Student: How does a small helical protein grip a site where greasy leucine and valine side chains lie beside charged groups and exposed backbone? The target is the MGS-like domain of the bifunctional purine biosynthesis protein PurH from Corynebacterium efficiens.

Target sequence: MSEDRKAIKRALISVYDKTGLEDLAQALHRAGVEIVSTGSTAAKIADLGIPVTPVEELTGFPECLEGRVKTLHPKVHAGILADTRKDDHLRQLDELGVTPFQLVVVNLYPFAETVASGADFDDCVEQIDIGGPSMVRAAAKNHPSVAVVT

Starting 76-residue minibinder: SIFEYLNKALAEIARAESVEEKYKLMEKTLKYILEYYNVDKEKYDEYYKYFEENKEKMSSLTILAFAIKFHQEQNQ

Predicted complex (target, then binder):
């Protein structure tokens, strides 16, 4: 717990608004933090020449269904939800081949603004994000072990 | 903890309704970060000058980057 909070070793990043993402990714990289990401966030970080581990490499499961399934995987959530103060949780992560996250950075698609702008029903439905809010809730639940920033 | 503070402060920055409010919130958060990590006061002017010169290109993620820099330096 205190050791995990003192040092960040692995961060999960998924952001819709990428303003400042270069600054964040560079700071993490310079500090020796492994950056895990997927989709357009991972692509942007990679285009900047900064090392990024795709979520698909962590899970062994490809992004599918037009990006609806990227982070909805037990290995991602185990990495967020493990209480690192508990030896049994750490043992289970080791058996799963999962390394825990100390930092989760997620900013969400502006769904309410899209609805207010008058987008049609089908466009609004397609913009409903499940993975992002799920990661935020998981990190918030496990706040003794994981820092969450939205 | 610092990250609980940052989560709230960075959300306020992201939701700011004017450019003036956004910059004020970013500067306030940067000051808090510098104080929390006991950054050398002689360097404050340097950080504030950097902020003033670059704030149009900055966001809540940029402010988080400062916090990460100091957090990890503290754990060296």
């Amino acid at each position: 717990m205190s050791e995990d909070r003192k040092a960040i070793k692995r961060a999960l990043i998924s952001v819709y608004d990428k303003t400042g993402l270069e600054d964040l990714a560079q700071a993490l990289h310079r500090a020796g933090v492994e950056i895990v990401s997927t989709g357009s966030t991972a692509a942007k970080i990679a285009d900047l020449g900064i090392p990024v581990t795709p979520v698909e490499e962590l899970t062994g499961f490809p992004e599918c269904l037009e990006g609806r399934v990227k982070t909805l995987h037990p290995k991602v959530h185990a990495g967020i939800l493990a209480d690192t103060r508990k030896d049994d949780h750490l043992r289970q992560l080791d058996e799963l081949g999962v390394t825990p996250f100390q930092l989760v950075v997620v900013n969400l698609y502006p769904f309410a603004e899209t609805v207010a702008s008058g987008a049609d029903f089908d466009d609004c439905v397609e913009q409903i994000d499940i993975g992002g809010p799920s990661m935020v809730r998981a990190a918030a639940k496990n706040h003794p072990s994981v820092a969450v920033v939205t | 903890s610092i990250f609980e503070y940052l989560n709230k402060a960075l959300a306020e920055i992201a939701r700011a309704e004017s450019v003036e409010e956004k910059y004020k919130l970013m500067e306030k958060t940067l000051k808090y970060i510098l104080e929390y990590y006991n950054v050398d006061k002689e360097k404050y002017d340097e950080y504030y000058k950097y902020f003033e010169e670059n704030k149009e290109k900055m966001s809540s993620l940029t402010i988080l980057a400062f916090a990460i820099k100091f957090h990890q330096e503290q754990n060296q």

Tutor: It has to cover the hydrophobic surface while leaving polar groups a partner or access to water. This binder mainly uses helix 4, helped by helix 1. Every structure and binding change here is a prediction, not a measurement. Each mutant is compared with its parent, the best design so far.

Student: What does L61V, in helix 4, do?

Tutor: Predicted binding is sharply reduced. Binder Leu61 nestles against target Val15, Gly20, Leu21 and Leu24, whereas the mutant cannot be placed reliably. Valine, shorter and branched near the backbone, probably cannot fill that hollow.

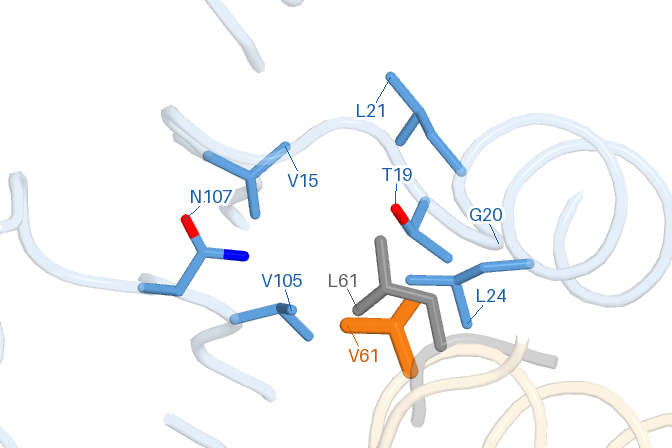
L61V, with the old side chain gray, the new one orange, and target residues, including Val15, Leu21 and Leu24, blue. Here and below, any dashes link polar atoms that lie close in one sampled model; some don't hold up in repeat predictions, and the text doesn't count them.

Student: And Q72H, near that helix's far end?

Tutor: It improves predicted binding, so this mutant becomes the parent. Gln72 touches target Ile8 and Ala31 and hydrogen-bonds to Ile8's backbone. Histidine keeps only Ala31, and binder Asn75 stops resting on target Lys6. These losses don't explain the gain.

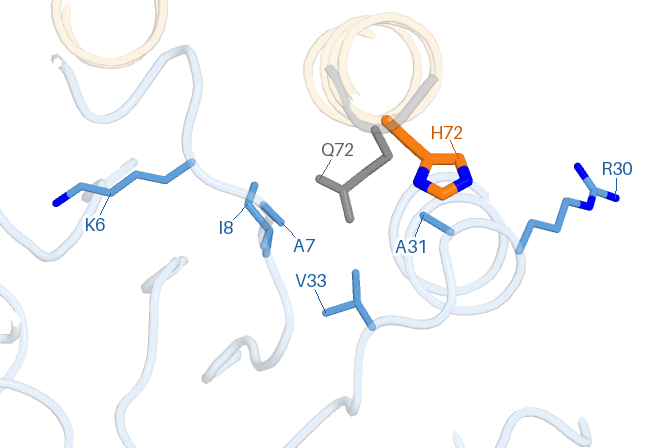
Q72H near target Ile8, Arg30 and Ala31.

Student: What about A65F, midway along helix 4?

Tutor: Predicted binding is greatly reduced. Ala65 lies against target Asp23, and phenylalanine adds Leu24 and Ala27. However, binder Thr62 loses target Asp23, and binder Leu61 loses target Leu24. The ring may wedge the helices apart.

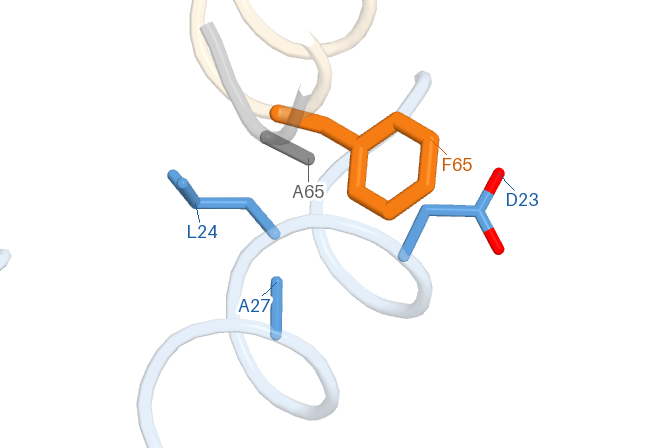
A65F facing target Asp23, Leu24 and Ala27.

Student: How do E4T and A11L fare together?

Tutor: They leave predicted binding essentially unchanged, and the parent stays. In helix 1, threonine loses Glu4's faint contact with target His143, while leucine, like alanine, only grazes target Thr150. Both positions seem peripheral.

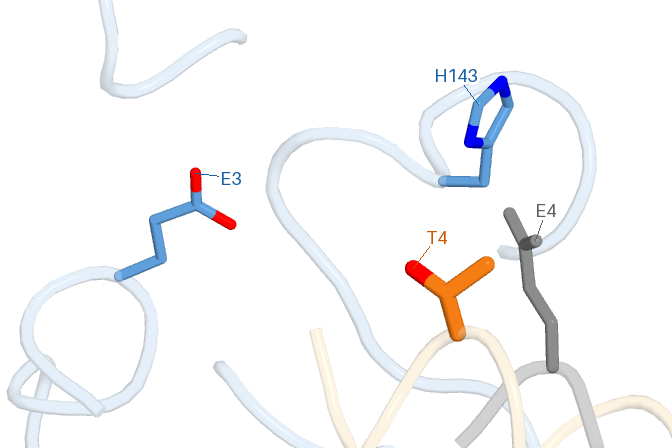
E4T with target Glu3 and His143.

Student: And S1Y with F3Y, at the binder's N-terminus?

Tutor: Here predicted binding is reduced. Position 3 trades target Ala147 for Lys6, and position 1 loses a glancing contact with target Asp4. Binder Ile2 and Asn7 also lose hydrogen bonds. Tyr3's hydroxyl may suit a nonpolar spot poorly, but neither edit is isolated.

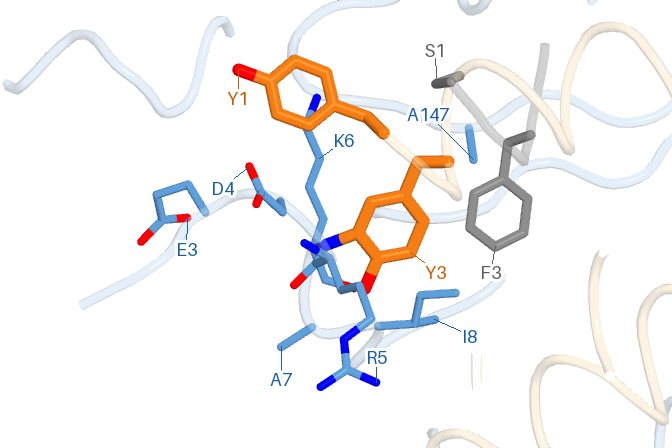
S1Y and F3Y near target Asp4, Lys6 and Ala147.

Student: What happens with A11H?

Tutor: Predicted binding is about the same. Histidine skims target Thr150 as alanine does, and binder Ile2 and His71 ease off target Asp4 at no evident cost.

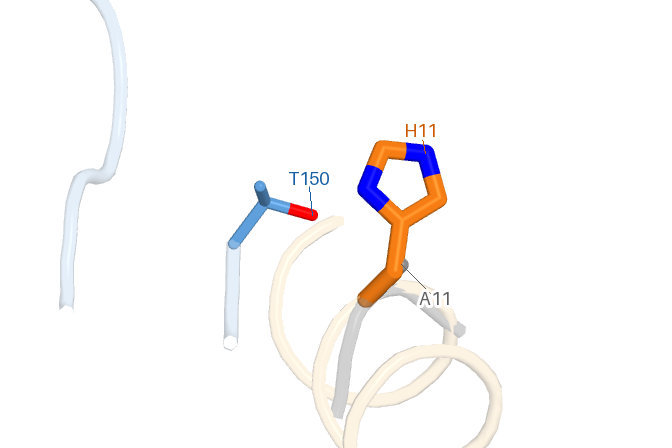
A11H beside target Thr150.

Student: What does H72E do?

Tutor: It reduces predicted binding. Both side chains touch target Ala31, so contacts don't explain it. Possibly a negative charge sits poorly near the helix's C-terminus, which already carries partial negative charge.

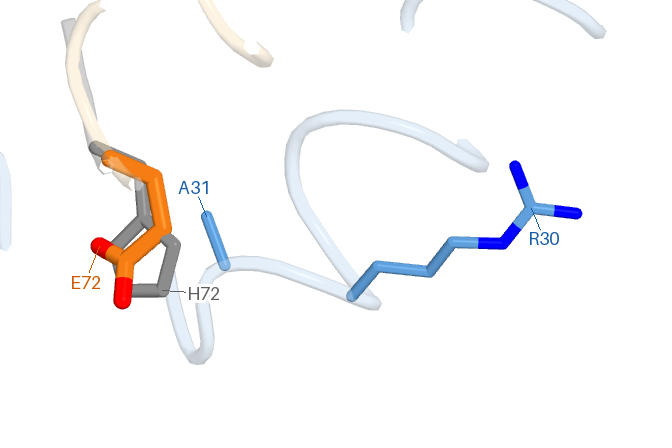
H72E beside target Arg30 and Ala31.

Student: And L61F?

Tutor: Predicted binding is reduced. The ring keeps target Val15, Gly20 and Leu24 but exchanges Leu21 for Val105, which binder Leu64 then loses. Binder His71 also leaves target Asp4. The larger residue seems to displace its neighbor, suggesting that shape matters alongside hydrophobicity.

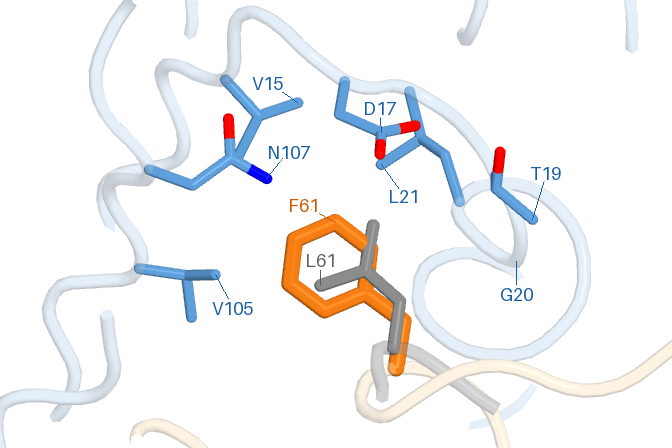
L61F among target Val15, Gly20, Leu21 and Val105.

Student: Suppose K69S accompanies H72E?

Tutor: The pair reduces predicted binding. Lys69 has no stable partner, and serine only brushes target Ala27 and Arg30. Glu72 retains target Ala31, while binder His71 loses its hydrogen bond to target Asp4. H72E alone could account for this outcome.

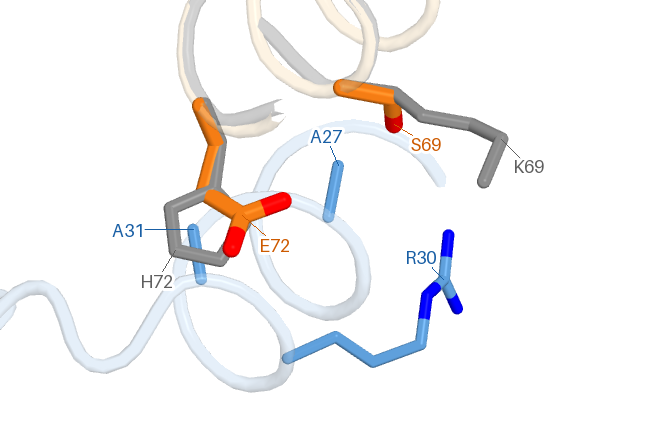
K69S and H72E near target Ala27, Arg30 and Ala31.

Student: How does A65Q fare?

Tutor: Predicted binding is strongly reduced. Alanine fits against target Asp23, but with glutamine no dependable bound arrangement emerges. Since aromatic and polar replacements both suffer, size is the likely problem.

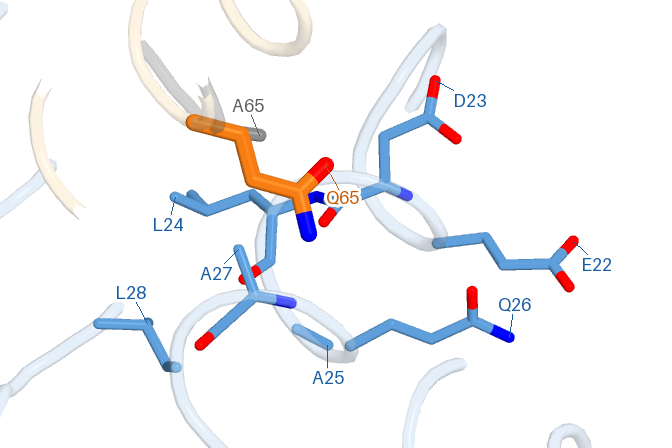
A65Q overlaid on the parent's pose, by target Asp23, Leu24 and Ala27.

Student: What about T62Y with H72I?

Tutor: Together they greatly reduce predicted binding. In the parent, Thr62 hydrogen-bonds to target Asp23 and His72 meets target Ala31. The mutant's placement is too uncertain to show which edit does the damage.

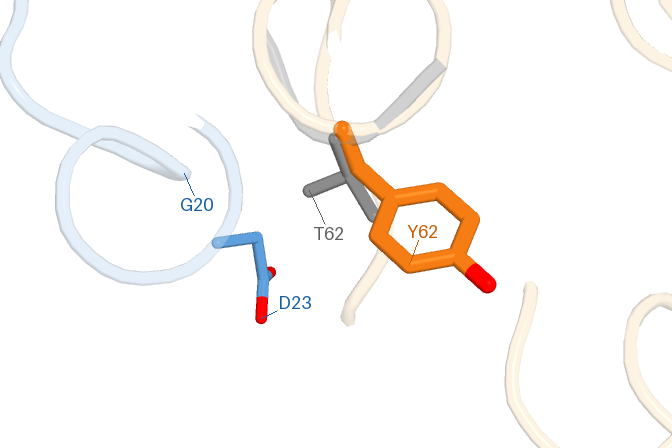
T62Y near target Gly20 and Asp23.

Student: And I2Q with A65F?

Tutor: Predicted binding is sharply reduced. Glutamine gives up Ile2's hold on target Asp4, and Phe65 again spreads from target Asp23 to Leu24 and Ala27. Binder Asn7 shifts its hydrogen bonding from target Thr150 to Val148, suggesting a displaced binder. A65F does comparable harm alone.

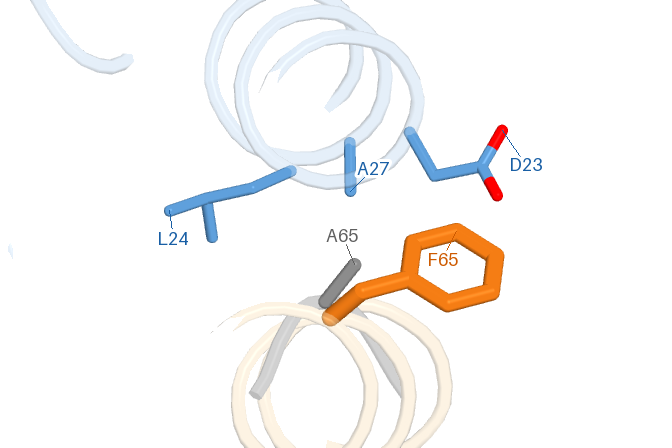
A65F against target Asp23, Leu24 and Ala27.

Student: What comes of L61Y plus T62R?

Tutor: Predicted binding is reduced, despite attractive new contacts. Tyr61 hydrogen-bonds to target Asn107, and Arg62 replaces threonine's hydrogen bond to target Asp23 with a salt bridge. But Tyr61, like phenylalanine, leaves target Leu21 and takes Val105 from binder Leu64, while binder Ser59 loses its hydrogen bond to target Thr19. The polar gains may not repay a poorer fit.

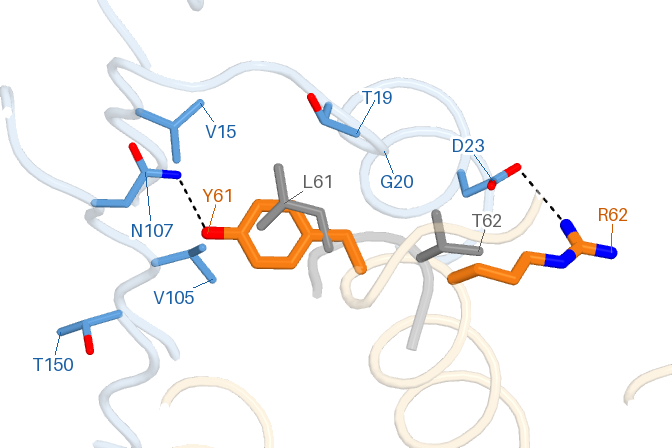
L61Y and T62R with target Asp23, Val105 and Asn107.

Student: And Y36P, in helix 2, with I68F, in helix 4?

Tutor: That combination strongly reduces predicted binding. Proline loses Tyr36's hydrogen bond to target Asp4. Position 68 keeps target Leu28 but swaps Ala27 for Ile8 and Leu103. Proline could distort its helix, or the ring could crowd the interface; this mutant can't separate the two.

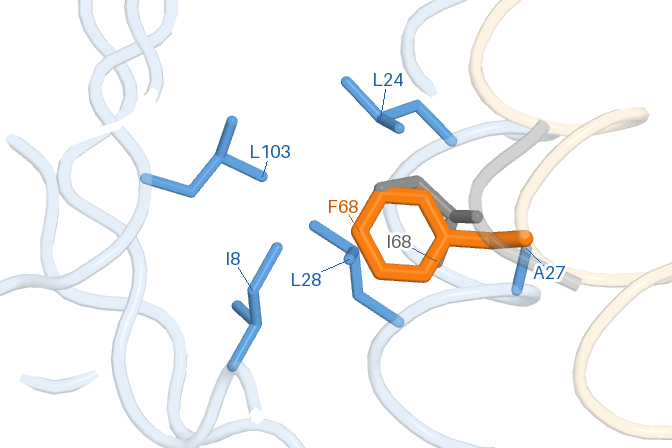
I68F among target Ile8, Ala27, Leu28 and Leu103.

Student: What about T62Y with Q74N?

Tutor: Predicted binding is greatly reduced. Tyr62 still touches target Asp23 but lacks threonine's hydrogen bond. Position 74 loses a marginal contact with target Asp4, and binder Ile2 and His71 lose hydrogen bonds there. Suspicion falls on Tyr62, shared by two poor mutants, though it never appears alone.

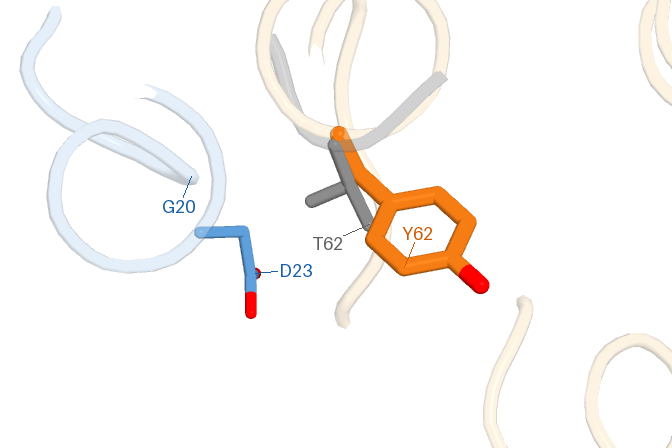
T62Y beside target Gly20 and Asp23.

Student: What does H71Y do, late in helix 4?

Tutor: It leaves predicted binding roughly unchanged. Tyrosine keeps contact with target Asp4 and Ile8 and the hydrogen bond to Lys6's backbone. It loses target Arg5 and the bond to Asp4, so those look dispensable.

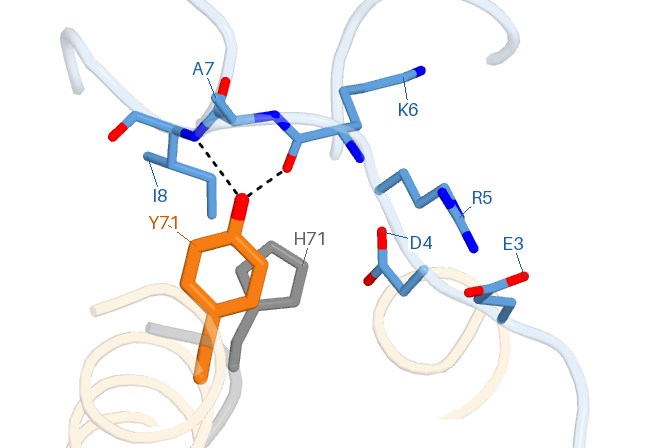
H71Y near target Asp4, Arg5, Lys6 and Ile8.

Student: And Y36E with H72A?

Tutor: Predicted binding holds about level. Glu36 loses tyrosine's grip on target Asp4, which binder Ile2 also releases, while Ala72 still reaches target Ala31. In this pairing, at least, histidine isn't essential at 72.

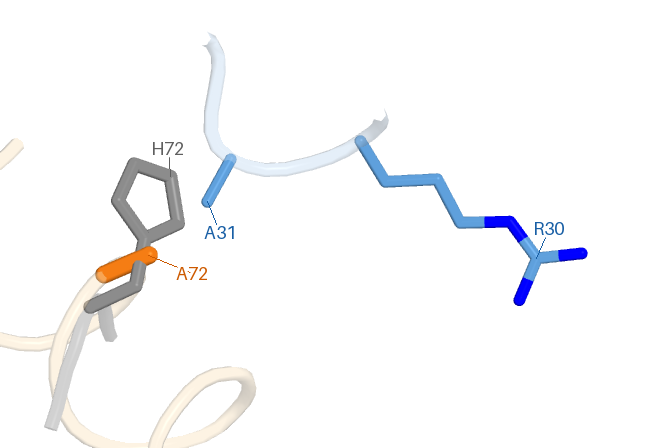
H72A beside target Arg30 and Ala31.

Student: How about T62S with H71Q?

Tutor: Predicted binding is improved, and both edits pass into the new parent. Serine preserves threonine's contact and hydrogen bond with target Asp23. Gln71 drops histidine's hydrogen bonds to target Asp4 and Lys6 and merely grazes Ile8, while binder Ile2 and Tyr36 lose their bonds to target Asp4. The contacts don't explain the gain, and neither edit can claim it alone.

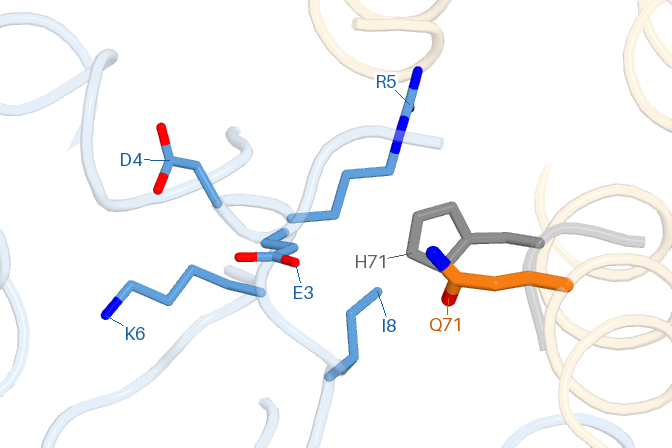
H71Q near target Asp4, Lys6 and Ile8.

Student: What does A65G do?

Tutor: Predicted binding is effectively unchanged, so alanine stays. Glycine gives up target Asp23 and lightly brushes Leu24 and Ala27, which suggests that being small matters more here than alanine's particular contact.

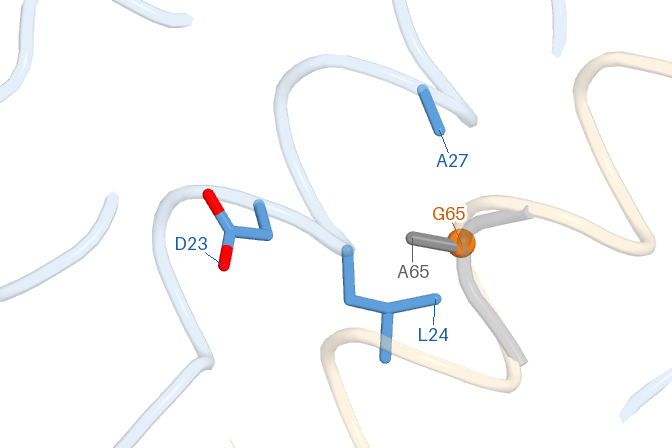
A65G facing target Asp23, Leu24 and Ala27.

Student: Which design comes out best overall?

Tutor: The one carrying T62S, H71Q and Q72H, with improved predicted binding over the start and a confidently modelled interface.

Its sequence: SIFEYLNKALAEIARAESVEEKYKLMEKTLKYILEYYNVDKEKYDEYYKYFEENKEKMSSLSILAFAIKFQHEQNQ

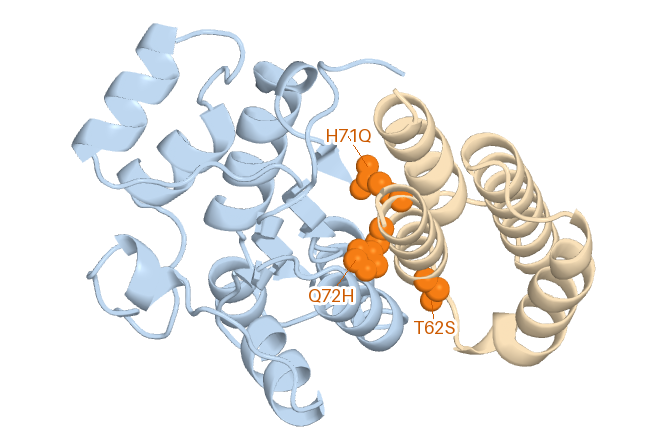
The final complex, with the target pale blue, the binder pale orange, and the side chains changed by T62S, H71Q and Q72H as orange spheres.

Student: So what does this target want from a binder?

Tutor: The predictions favor a closely fitted aliphatic face on helix 4. Binder Leu61 fills the hollow around target Val15 and Leu21, binder Leu64 covers target Leu24, Val105 and Val149, and binder Ile68 meets target Ala27 and Leu28. From helix 1, Phe3, Asn7 and Leu10 cover the target strand from Ala147 to Val149.

Beside that core, they favor small hydroxyl side chains, with binder Ser59 bonding to the backbone of target Thr19 and binder Ser62 to target Asp23. Binder position 65 should be alanine or glycine, and histidine beats glutamine or glutamate at 72. Contacts with target Asp4 appear optional.

They argue against valine or aromatic rings at 61, bulk at 65 and probably tyrosine at 62. Extra contacts seem not to pay when they dislodge neighbors that already fit.